The target is a DUF1499 domain-containing protein from Thermoactinomycetaceae; the sequence used here may be one domain of it.

Target sequence: MSGMKRFFSGITETGEHAAETDLKTHYYRARAAEAGERLLQLPKQNPSFKLIHYDQERGEVMFEYKNALGLTHDIVVTIFSITPIRSAVDIHAAIRGRIFDFGWNRKIVRLIYAHLNQTLTTESGA

The binder is an antibody Fv, a heavy-chain variable domain (HC) paired with a light-chain variable domain (LC).

Starting design: VH: QVQLQQSGDDLVKPGASVKLSCKASGYTFTSHQIDWIKQRPGQGLEWIGRIRFKFGFIYYNEIFKGKATLTVDISSSTAYIQLSSLSSEDSAVYFCARAMGQQYAYAYWGQGTSVTVSS VL: DIQMTQSPASLSASVGETVTITCRTSGDNHDRTAWYQQKQGKSPQLLVYNAQYLADGVPSRFSGSGSVTQYTLKISSLQPEDFGNYYCQHLFPTSLTFGGGTKVEIK

Structure prediction before any mutation:
Amino acid sequence: MSGMKRFFSGITETGEHAAETDLKTHYYRARAAEAGERLLQLPKQNPSFKLIHYDQERGEVMFEYKNALGLTHDIVVTIFSITPIRSAVDIHAAIRGRIFDFGWNRKIVRLIYAHLNQTLTTESGA
Amino acid sequence: QVQLQQSGDDLVKPGASVKLSCKASGYTFTSHQIDWIKQRPGQGLEWIGRIRFKFGFIYYNEIFKGKATLTVDISSSTAYIQLSSLSSEDSAVYFCARAMGQQYAYAYWGQGTSVTVSS
Amino acid sequence: DIQMTQSPASLSASVGETVTITCRTSGDNHDRTAWYQQKQGKSPQLLVYNAQYLADGVPSRFSGSGSVTQYTLKISSLQPEDFGNYYCQHLFPTSLTFGGGTKVEIK
Repeated sequence: MSGMKRFFSGITETGEHAAETDLKTHYYRARAAEAGERLLQLPKQNPSFKLIHYDQERGEVMFEYKNALGLTHDIVVTIFSITPIRSAVDIHAAIRGRIFDFGWNRKIVRLIYAHLNQTLTTESGA
Repeated sequence: QVQLQQSGDDLVKPGASVKLSCKASGYTFTSHQIDWIKQRPGQGLEWIGRIRFKFGFIYYNEIFKGKATLTVDISSSTAYIQLSSLSSEDSAVYFCARAMGQQYAYAYWGQGTSVTVSS
Repeated sequence: DIQMTQSPASLSASVGETVTITCRTSGDNHDRTAWYQQKQGKSPQLLVYNAQYLADGVPSRFSGSGSVTQYTLKISSLQPEDFGNYYCQHLFPTSLTFGGGTKVEIK
């Protein structure tokens, strides 16, 4: 049910309450600045991502993502600093100008978290 | 220093609309989100919504969709909340608040605006 | 949403006593908890963020602790200005919930 609702909404958000594990907030043993720096490298690994802005004070990294159909998604990655060595990362992805994303937003969320999981220490497994 | 100055208290009739303001100073207005919080007399705090400037994302608590409309005027560094179709349940103090940096706790609060809906 | 259950709903204490307020969450809060003080007719004031860190200007008699699903605000050696309402909050950007509040009254 929640996956079908998300499929038709045009917006996908991660959060602590997400029913799907891959859409839950991810936690890292990393400084917020380090998490931001790793996100800045994402376009080098996947050119479908284009860096738009990094607001270090707010802990926000903003991308555009162009999907295989040529449609643009607007992405905000929010970095929450819990301690000097612990951060939480949430993602908001929205297909531009549409209310239906065919599941692309969730795929984008997974790509961003996969990049972070490969470049930072996660809290769940270190 | 960060300050949030809210508009004065309002007495309004049922069915009317009201627009409340929150003028920010002491920081770059577009670098932080503004949240709105409701508190009915003698009751707790209830989150209404958040406005984010980049990409135009506005987040609403579902129970306030259709009741509340959040807007901003960047040139005056002012956030607004409009409340429509007012009823007695809308009588409350309305706060604006801004989070501290990357910790997202509300370190900065407006003084509150009291809205009283009377027949 | 993670539900927050704050206890007690009210307490009475004398100046100089130590009081403890507890906030329980329905799931792991990952130390993303804040505590606020609100005096009657005033806006809330941040006391503690991320479970244990005091906000600027908050007296050291306030302390936060806890982990996972249980978080505590402790007020050591109550002062006259400490009477009022206290609220916990979880700090999830898309699921903002406050505890029901605790009224601290003079005995």

Residues are numbered sequentially along each chain, not by an antibody scheme. Structures and outcomes alike are computed from modelled interfaces; nothing here has been tested by experiment.

In the starting model, the antibody sits across a set of target strands and the loop at Q56, E57 and R58. HC CDR-H1 reaches that loop, with H32 on E57 and R58 and Q33 hydrogen-bonded to E60. In CDR-H2, F55 and F57 cover a mostly apolar strand surface around M62, V76 and A94, while R52 forms a salt bridge with E60. CDR-H3 places Q102 against the loop and Y104 on T78 and F80. On the LC side, R32, N50 and L91 gather around target F80, with R32 and N50 also touching I82. H30 meets E16 and Y27, and D31 pairs with R86. The site therefore mixes greasy strand surface with scattered charges, and the working design begins as this sequence.

## Variant 1: HC Y59→S, LC R32→V, LC F92→Y

This triple substitution is predicted to weaken binding greatly, so the working design stays as it is. In that design, HC Y59 in CDR-H2 packs on target E13 and H92 and hydrogen-bonds to H92. LC R32 in CDR-L1 hydrogen-bonds to Y27 and lies on Y27, F80 and I82, while LC F92 in CDR-L3 packs on E16. The model finds no trustworthy placement for the variant, so its new contacts can't be read. Valine has neither the charge nor the hydrogen-bonding ability of arginine, which may contribute, but the three changes can't be separated.

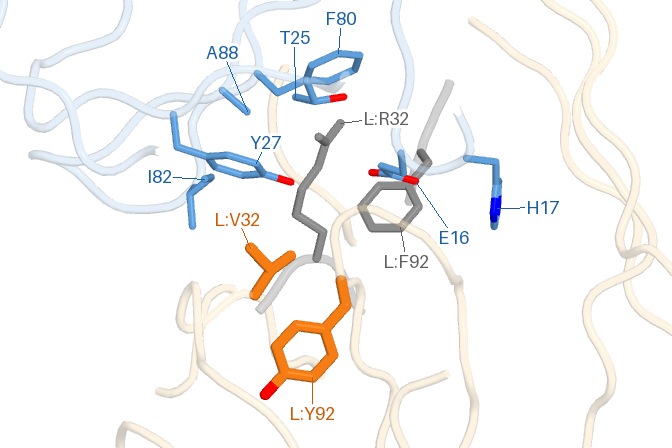
Close-up of LC R32→V and LC F92→Y near target E16, Y27, F80 and I82, with the old side chains in gray, the new ones in orange and the target's residues in blue. The close-ups each come from a single predicted structure, whose polar contacts are dashed; the discussion ignores those that don't recur across predictions.

## Variant 2: HC R52→E, LC D28→G, LC D31→E

The variant scores far below the working design, which is kept. HC R52, in CDR-H2, forms a salt bridge with target E60 and packs on V76. In CDR-L1, LC D31 has its own salt bridge with R86, and LC D28 makes only a faint contact with E16. No reliable pose emerges after the changes. The likeliest problem is charge: glutamate at HC 52 would set a negative group near the negative E60. LC D31→E keeps its charge and D28→G removes little contact, but neither is tested separately here.

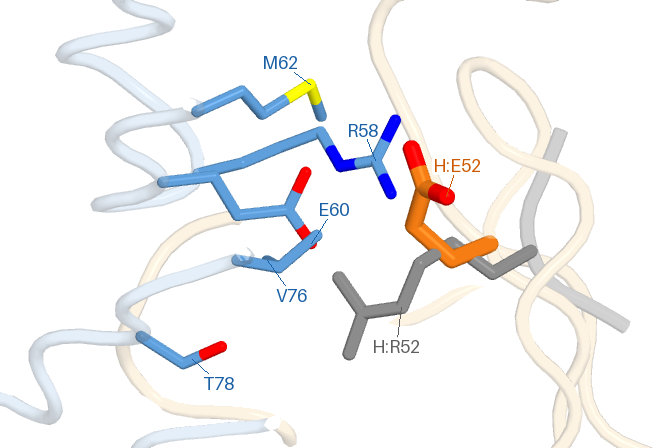
Close-up of HC R52→E, with target R58, E60, M62 and V76 drawn.

## Variant 3: LC R32→N

Predicted affinity is much lower with this single substitution, and the working design does not change. Arginine at this CDR-L1 position hydrogen-bonds to target Y27 and packs on Y27, F80 and I82. Asparagine is polar too, but shorter and uncharged, and the model can't place the variant with confidence. It seems that polarity alone does not replace arginine's reach across this aromatic and aliphatic patch. Because nothing else changes, the predicted loss belongs to this position.

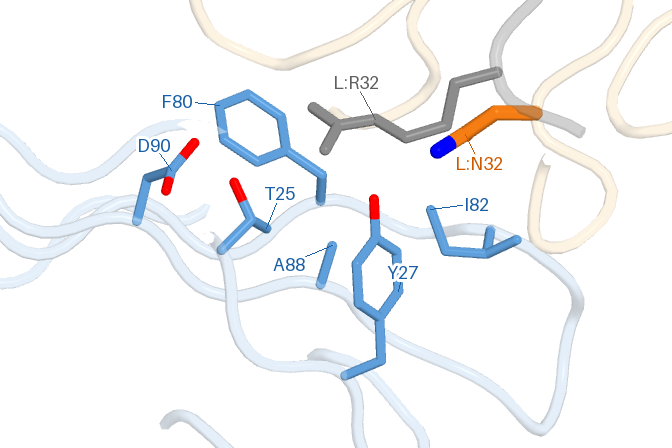
Close-up of LC R32→N, with target Y27, F80, I82 and D90 among the residues drawn.

## Variant 4: HC I58→V

Here the prediction shows essentially no change in affinity, and the working design is retained. HC I58 belongs to CDR-H2 but has no lasting contact with the target, and V58 has none either. Valine is also apolar and only slightly smaller, so a neutral result is what one would expect from a residue that plays no direct part in the interface.

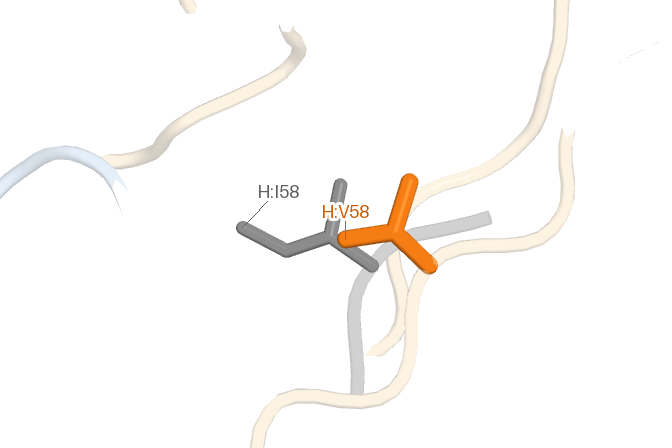
Close-up of HC I58→V, where no target residue is close enough to be drawn.

## Variant 5: HC S31→A

This substitution leaves predicted binding about level with the working design, which remains in place. S31 is in CDR-H1, and its backbone hydrogen-bonds to target R58. A31 makes the same backbone hydrogen bond. The serine hydroxyl has no recorded role at the interface, so removing it probably costs little.

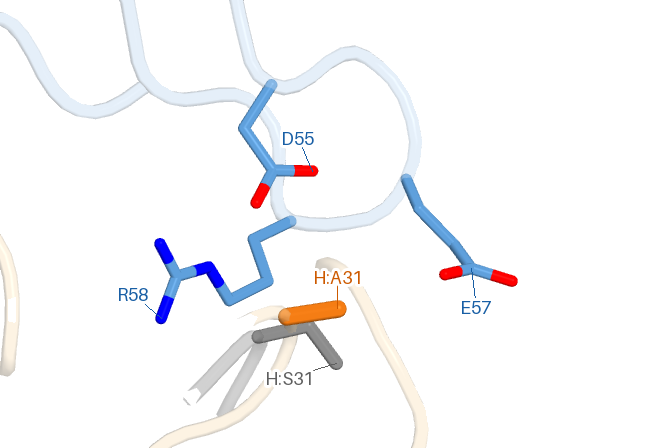
Close-up of HC S31→A, with target D55, E57 and R58 drawn.

## Variant 6: LC H30→A

Replacing this histidine is predicted to weaken binding by a large margin; the working design is unchanged. H30, in CDR-L1, hydrogen-bonds to target E16 and packs on Y27. Alanine has no polar side-chain group for E16 and no ring to set against Y27, and the variant's pose is not dependable. Losing both interactions is a reasonable explanation, and the single change ties the predicted drop to this residue.

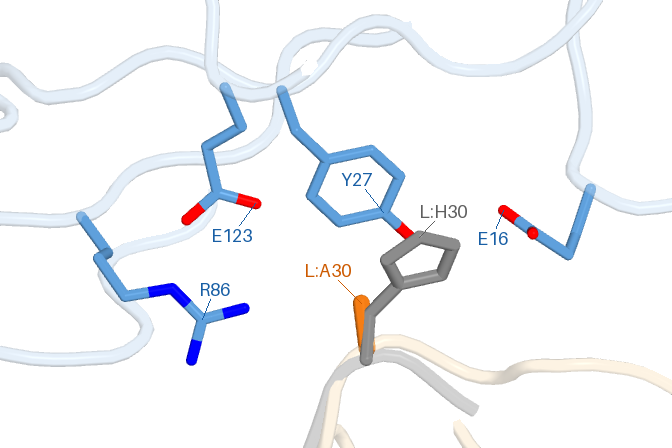
Close-up of LC H30→A, with the variant laid onto the earlier design's pose and target E16, Y27 and R86 among the residues drawn.

## Variant 7: HC Q102→N

The variant comes out far behind in the prediction, and the working design carries on. Q102 is in CDR-H3, where its side chain hydrogen-bonds to the backbone of target Q56 and packs on R58, G59 and S81. Its own backbone also hydrogen-bonds with that of S81. Asparagine keeps the amide but is shorter by one carbon, and the model loses a confident placement. The result suggests that length matters here as well as the polar group.

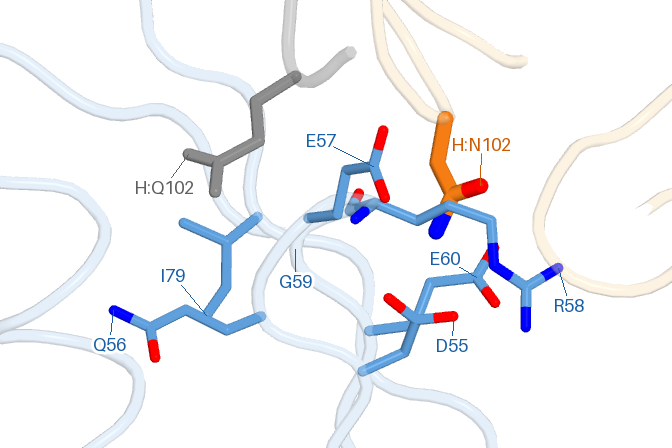
Close-up of HC Q102→N, with the variant laid onto the earlier design's pose and target Q56, R58 and G59 among the residues drawn.

## Variant 8: HC F55→S, LC R32→S, LC L91→F

Together these substitutions are predicted to weaken binding severely, so none is carried forward. HC F55, in CDR-H2, packs on target M62, D74 and V76. LC R32 holds its place against Y27, F80 and I82, and LC L91 in CDR-L3 packs on F80. The new contacts are unknown because the pose is unreliable. Serine is small and polar, a poor substitute for phenylalanine against M62 and V76, but this variant can't show how much each change contributes.

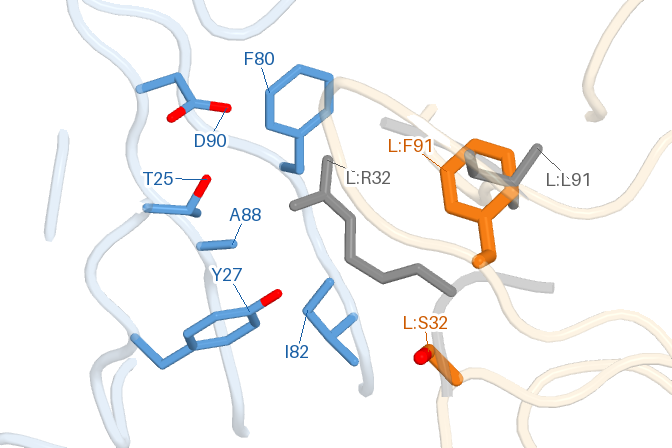
Close-up of LC R32→S and LC L91→F, with target Y27, F80, I82 and D90 among the residues drawn.

## Variant 9: HC F55→L, LC N50→S, LC F92→W

Predicted affinity falls far below that of the working design, which stands. HC F55 covers M62, D74 and V76. LC N50, in CDR-L2, packs on F80 and I82 and hydrogen-bonds through its side chain to the backbone of S81 and I82, while LC F92 packs on E16. Once more the model gives no dependable pose. Serine is shorter than asparagine and lacks its amide, so the strand contacts at N50 may suffer, though the leucine or the tryptophan could matter just as much.

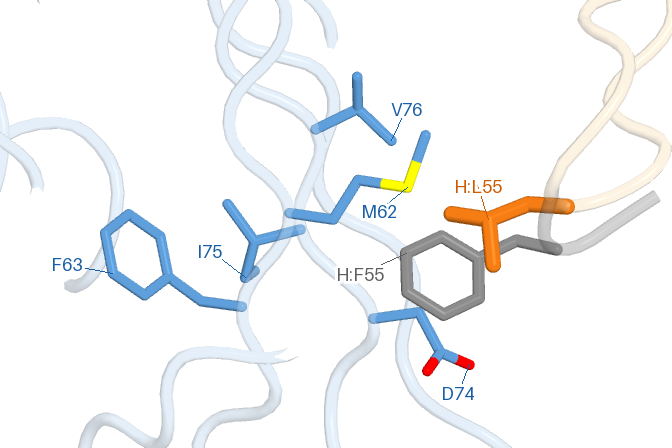
Close-up of HC F55→L, with target M62, D74 and V76 among the residues drawn.

## Variant 10: HC K54→Y, HC F57→S, LC Y53→I

This set scores below the working design, plainly though not drastically, and is dropped. At CDR-H2, K54 packs on target M62; Y54 keeps that contact and adds R58. F57 packs on V76, H92 and A94, whereas S57 has only a marginal contact with H92. LC Y53, in CDR-L2, goes from faint contacts with I82, T83 and P84 to a faint one with I82. Elsewhere, HC Q33 loses its hydrogen bond to E60 and HC R52 its packing on V76. The loss of phenylalanine's apolar surface at 57 is a plausible cause, but the variant does not isolate it.

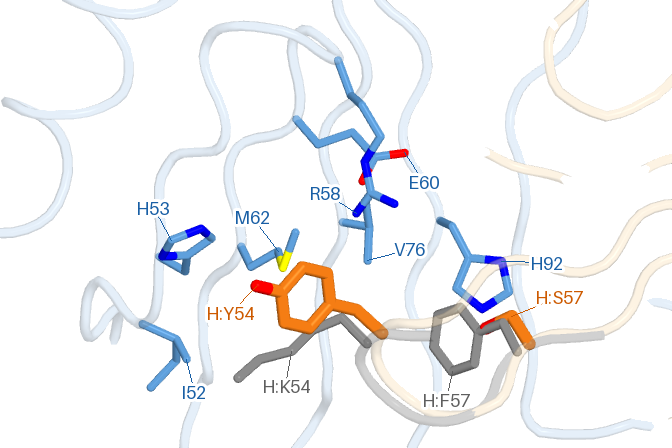
Close-up of HC K54→Y and HC F57→S, with target H53, R58, M62, V76 and H92 among the residues drawn.

## Variant 11: HC K54→R, HC Y104→R, LC Y53→F

The combination is predicted to strengthen binding and becomes the working design. R54 still packs on target M62 and now also packs on and hydrogen-bonds to H53. In CDR-H3, Y104 packs on T78 and F80; R104 keeps F80, packs on R58 and hydrogen-bonds to that residue's backbone. LC F53 packs on T83, where Y53 had only slight contacts. Beyond the changed positions, LC H30 packs on E16, LC R32 gains a salt bridge with D90, and LC P93 packs on D90. Arginine's several hydrogen-bonding groups may help at both HC positions, but the gain can't be divided among the three substitutions.

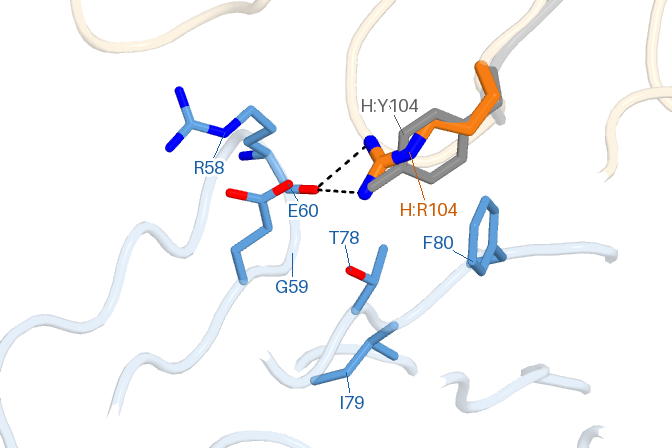
Close-up of HC Y104→R, with target R58, T78 and F80 among the residues drawn.

## Variant 12: HC F57→L, LC R32→Q, LC P93→S

Measured against the new working design, this variant comes out far behind in the prediction and is set aside. HC F57 packs on target D74, V76, H92 and A94. LC R32 hydrogen-bonds to Y27, packs on F80 and I82, and pairs with D90; LC P93, in CDR-L3, packs on F80 and D90. No confident pose replaces these contacts. Glutamine is neutral and can't form the salt bridge to D90, a likely weakness, yet the leucine and serine changes leave the cause open.

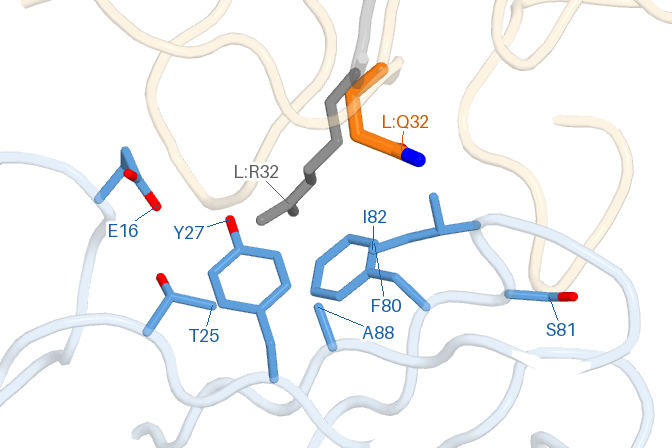
Close-up of LC R32→Q, with target Y27, F80 and I82 among the residues drawn.

## Variant 13: LC P93→T

With this one substitution, predicted affinity is higher, and T93 enters the working design. Threonine keeps proline's packing on target F80 and D90 and adds a hydrogen bond to D90. There are losses nearby: LC H30 no longer packs on E16, LC T94 no longer packs on E13, and LC R32 gives up its salt bridge with D90. The hydroxyl that threonine brings to an acidic neighbor is the likely benefit, and in the prediction it outweighs those losses.

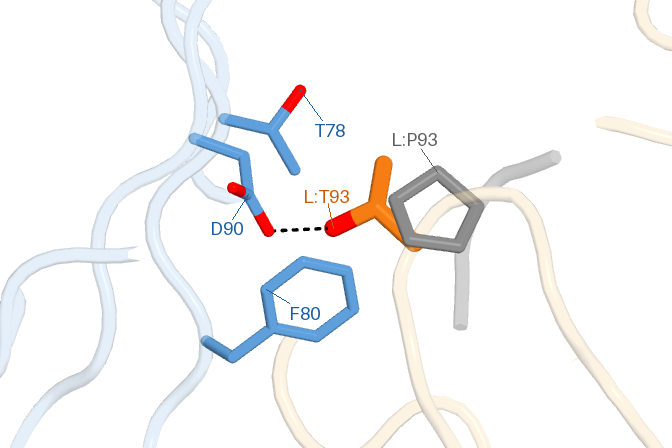
Close-up of LC P93→T, with target T78, F80 and D90 drawn.

## Variant 14: HC R52→S, HC R54→Y, HC G56→R

This CDR-H2 triple scores above the working design and replaces it. R52 had a salt bridge with target E60 and packed on V76, while S52 has no steady contact. Y54 packs on H53 and M62, as R54 did, and hydrogen-bonds to H53. Position 56 has no lasting contact as glycine or as arginine. HC S31 also loses its backbone hydrogen bond to R58, and HC Y59 its hydrogen bond to H92. On balance the listed contacts don't explain the gain, and the three changes can't be ranked from this variant.

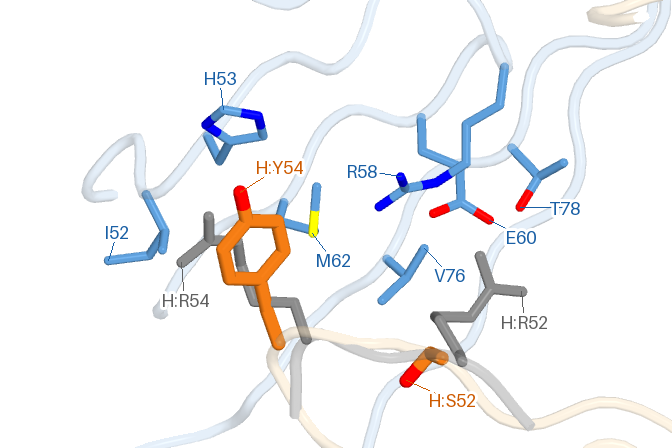
Close-up of HC R54→Y and HC R52→S, with target H53, E60, M62 and V76 among the residues drawn.

## Variant 15: HC Y54→R

Putting arginine back at this position, with S52 and R56 in place, is predicted to weaken binding greatly; Y54 stays in the working design. Y54 packs on target H53 and M62 and hydrogen-bonds to H53, whereas R54 packs only on H53. Some contacts appear, including a hydrogen bond from HC Q33 to R58. Others go: HC T30 loses its backbone hydrogen bond to R58, F55 its packing on D74, and F57 its packing on A94. Tyrosine's aromatic ring probably suits H53 and M62 better than a charged chain in this setting.

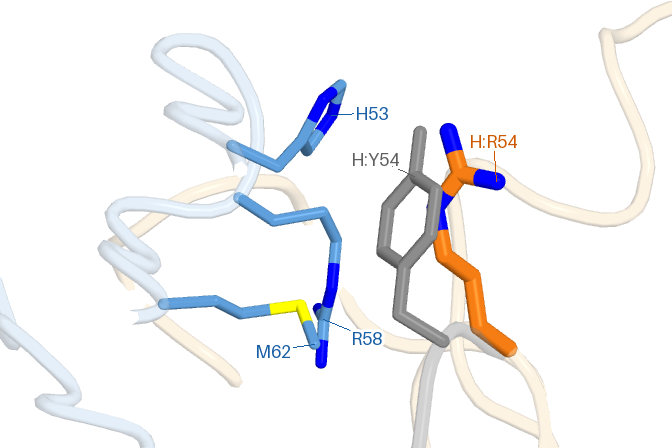
Close-up of HC Y54→R, with target H53, R58 and M62 drawn.

## Variant 16: LC D28→E

The predicted affinity is practically the same, so the working design keeps D28. Aspartate at this CDR-L1 position only grazes target E16, and glutamate does likewise. The substitution preserves the negative charge and creates no firm contact, which fits the flat result.

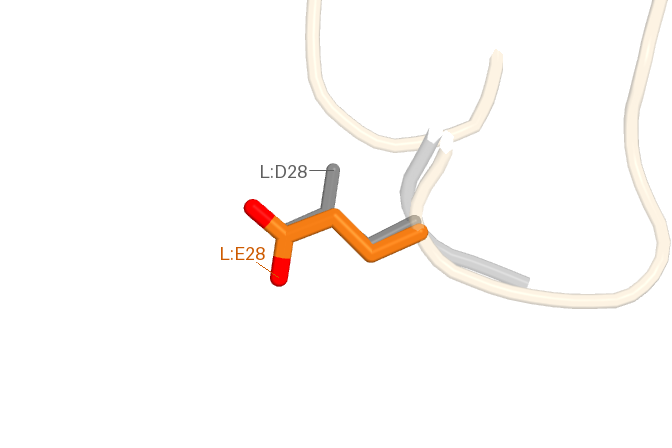
Close-up of LC D28→E, where no target residue is close enough to be drawn.

## The final design

The best design overall is the one from variant 14. Relative to the start, it carries HC R52→S, K54→Y, G56→R and Y104→R, with LC Y53→F and P93→T. It is predicted to bind far more strongly than the starting design, and its modelled interface is confident.

Final design: VH: QVQLQQSGDDLVKPGASVKLSCKASGYTFTSHQIDWIKQRPGQGLEWIGRISFYFRFIYYNEIFKGKATLTVDISSSTAYIQLSSLSSEDSAVYFCARAMGQQRAYAYWGQGTSVTVSS VL: DIQMTQSPASLSASVGETVTITCRTSGDNHDRTAWYQQKQGKSPQLLVYNAQFLADGVPSRFSGSGSVTQYTLKISSLQPEDFGNYYCQHLFTTSLTFGGGTKVEIK

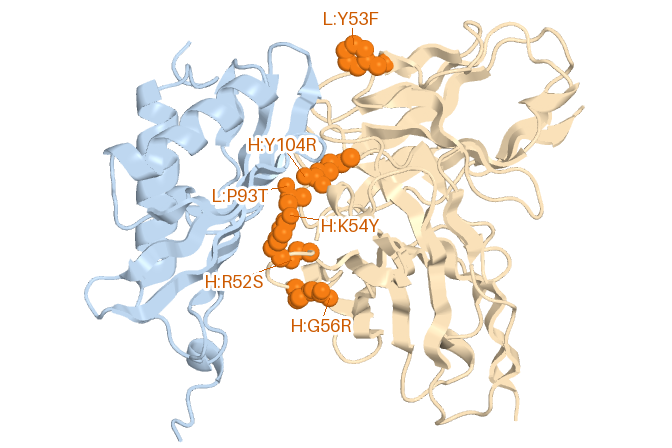
The whole final complex, with the target in pale blue, the binder in pale orange and the side chains that differ from the start as orange spheres.

## What this target wants from a binder

The predictions favor a long, positively charged arginine at LC 32, over target Y27, F80 and I82. Asparagine alone is predicted to be far worse, and valine, serine and glutamine all appear in variants that fare badly. Histidine at LC 30 suits E16 and Y27, and alanine does not replace it. At HC 102, glutamine's full length is favored beside the Q56–G59 loop. Threonine at LC 93 is preferred to proline, with a hydrogen bond to D90.

At HC 54, tyrosine is strongly favored over arginine against H53 and M62, at least alongside S52 and R56. Large aromatic residues at HC 55 and 57 appear to suit the strand surface around M62, V76 and A94, but their replacements were always tested with other changes. The same doubt covers HC Y59 and LC N50, L91 and F92, which are best kept until tested singly. HC R104 and LC F53 belong to a favorable set, without separate proof of their value.

Acid at HC 52, near E60, is best avoided, though that warning also comes from a combined variant. The salt bridge there is not essential in the prediction, since the final design does without it. HC 31, HC 58 and LC 28 tolerate the conservative changes tried, so they offer little leverage but some freedom.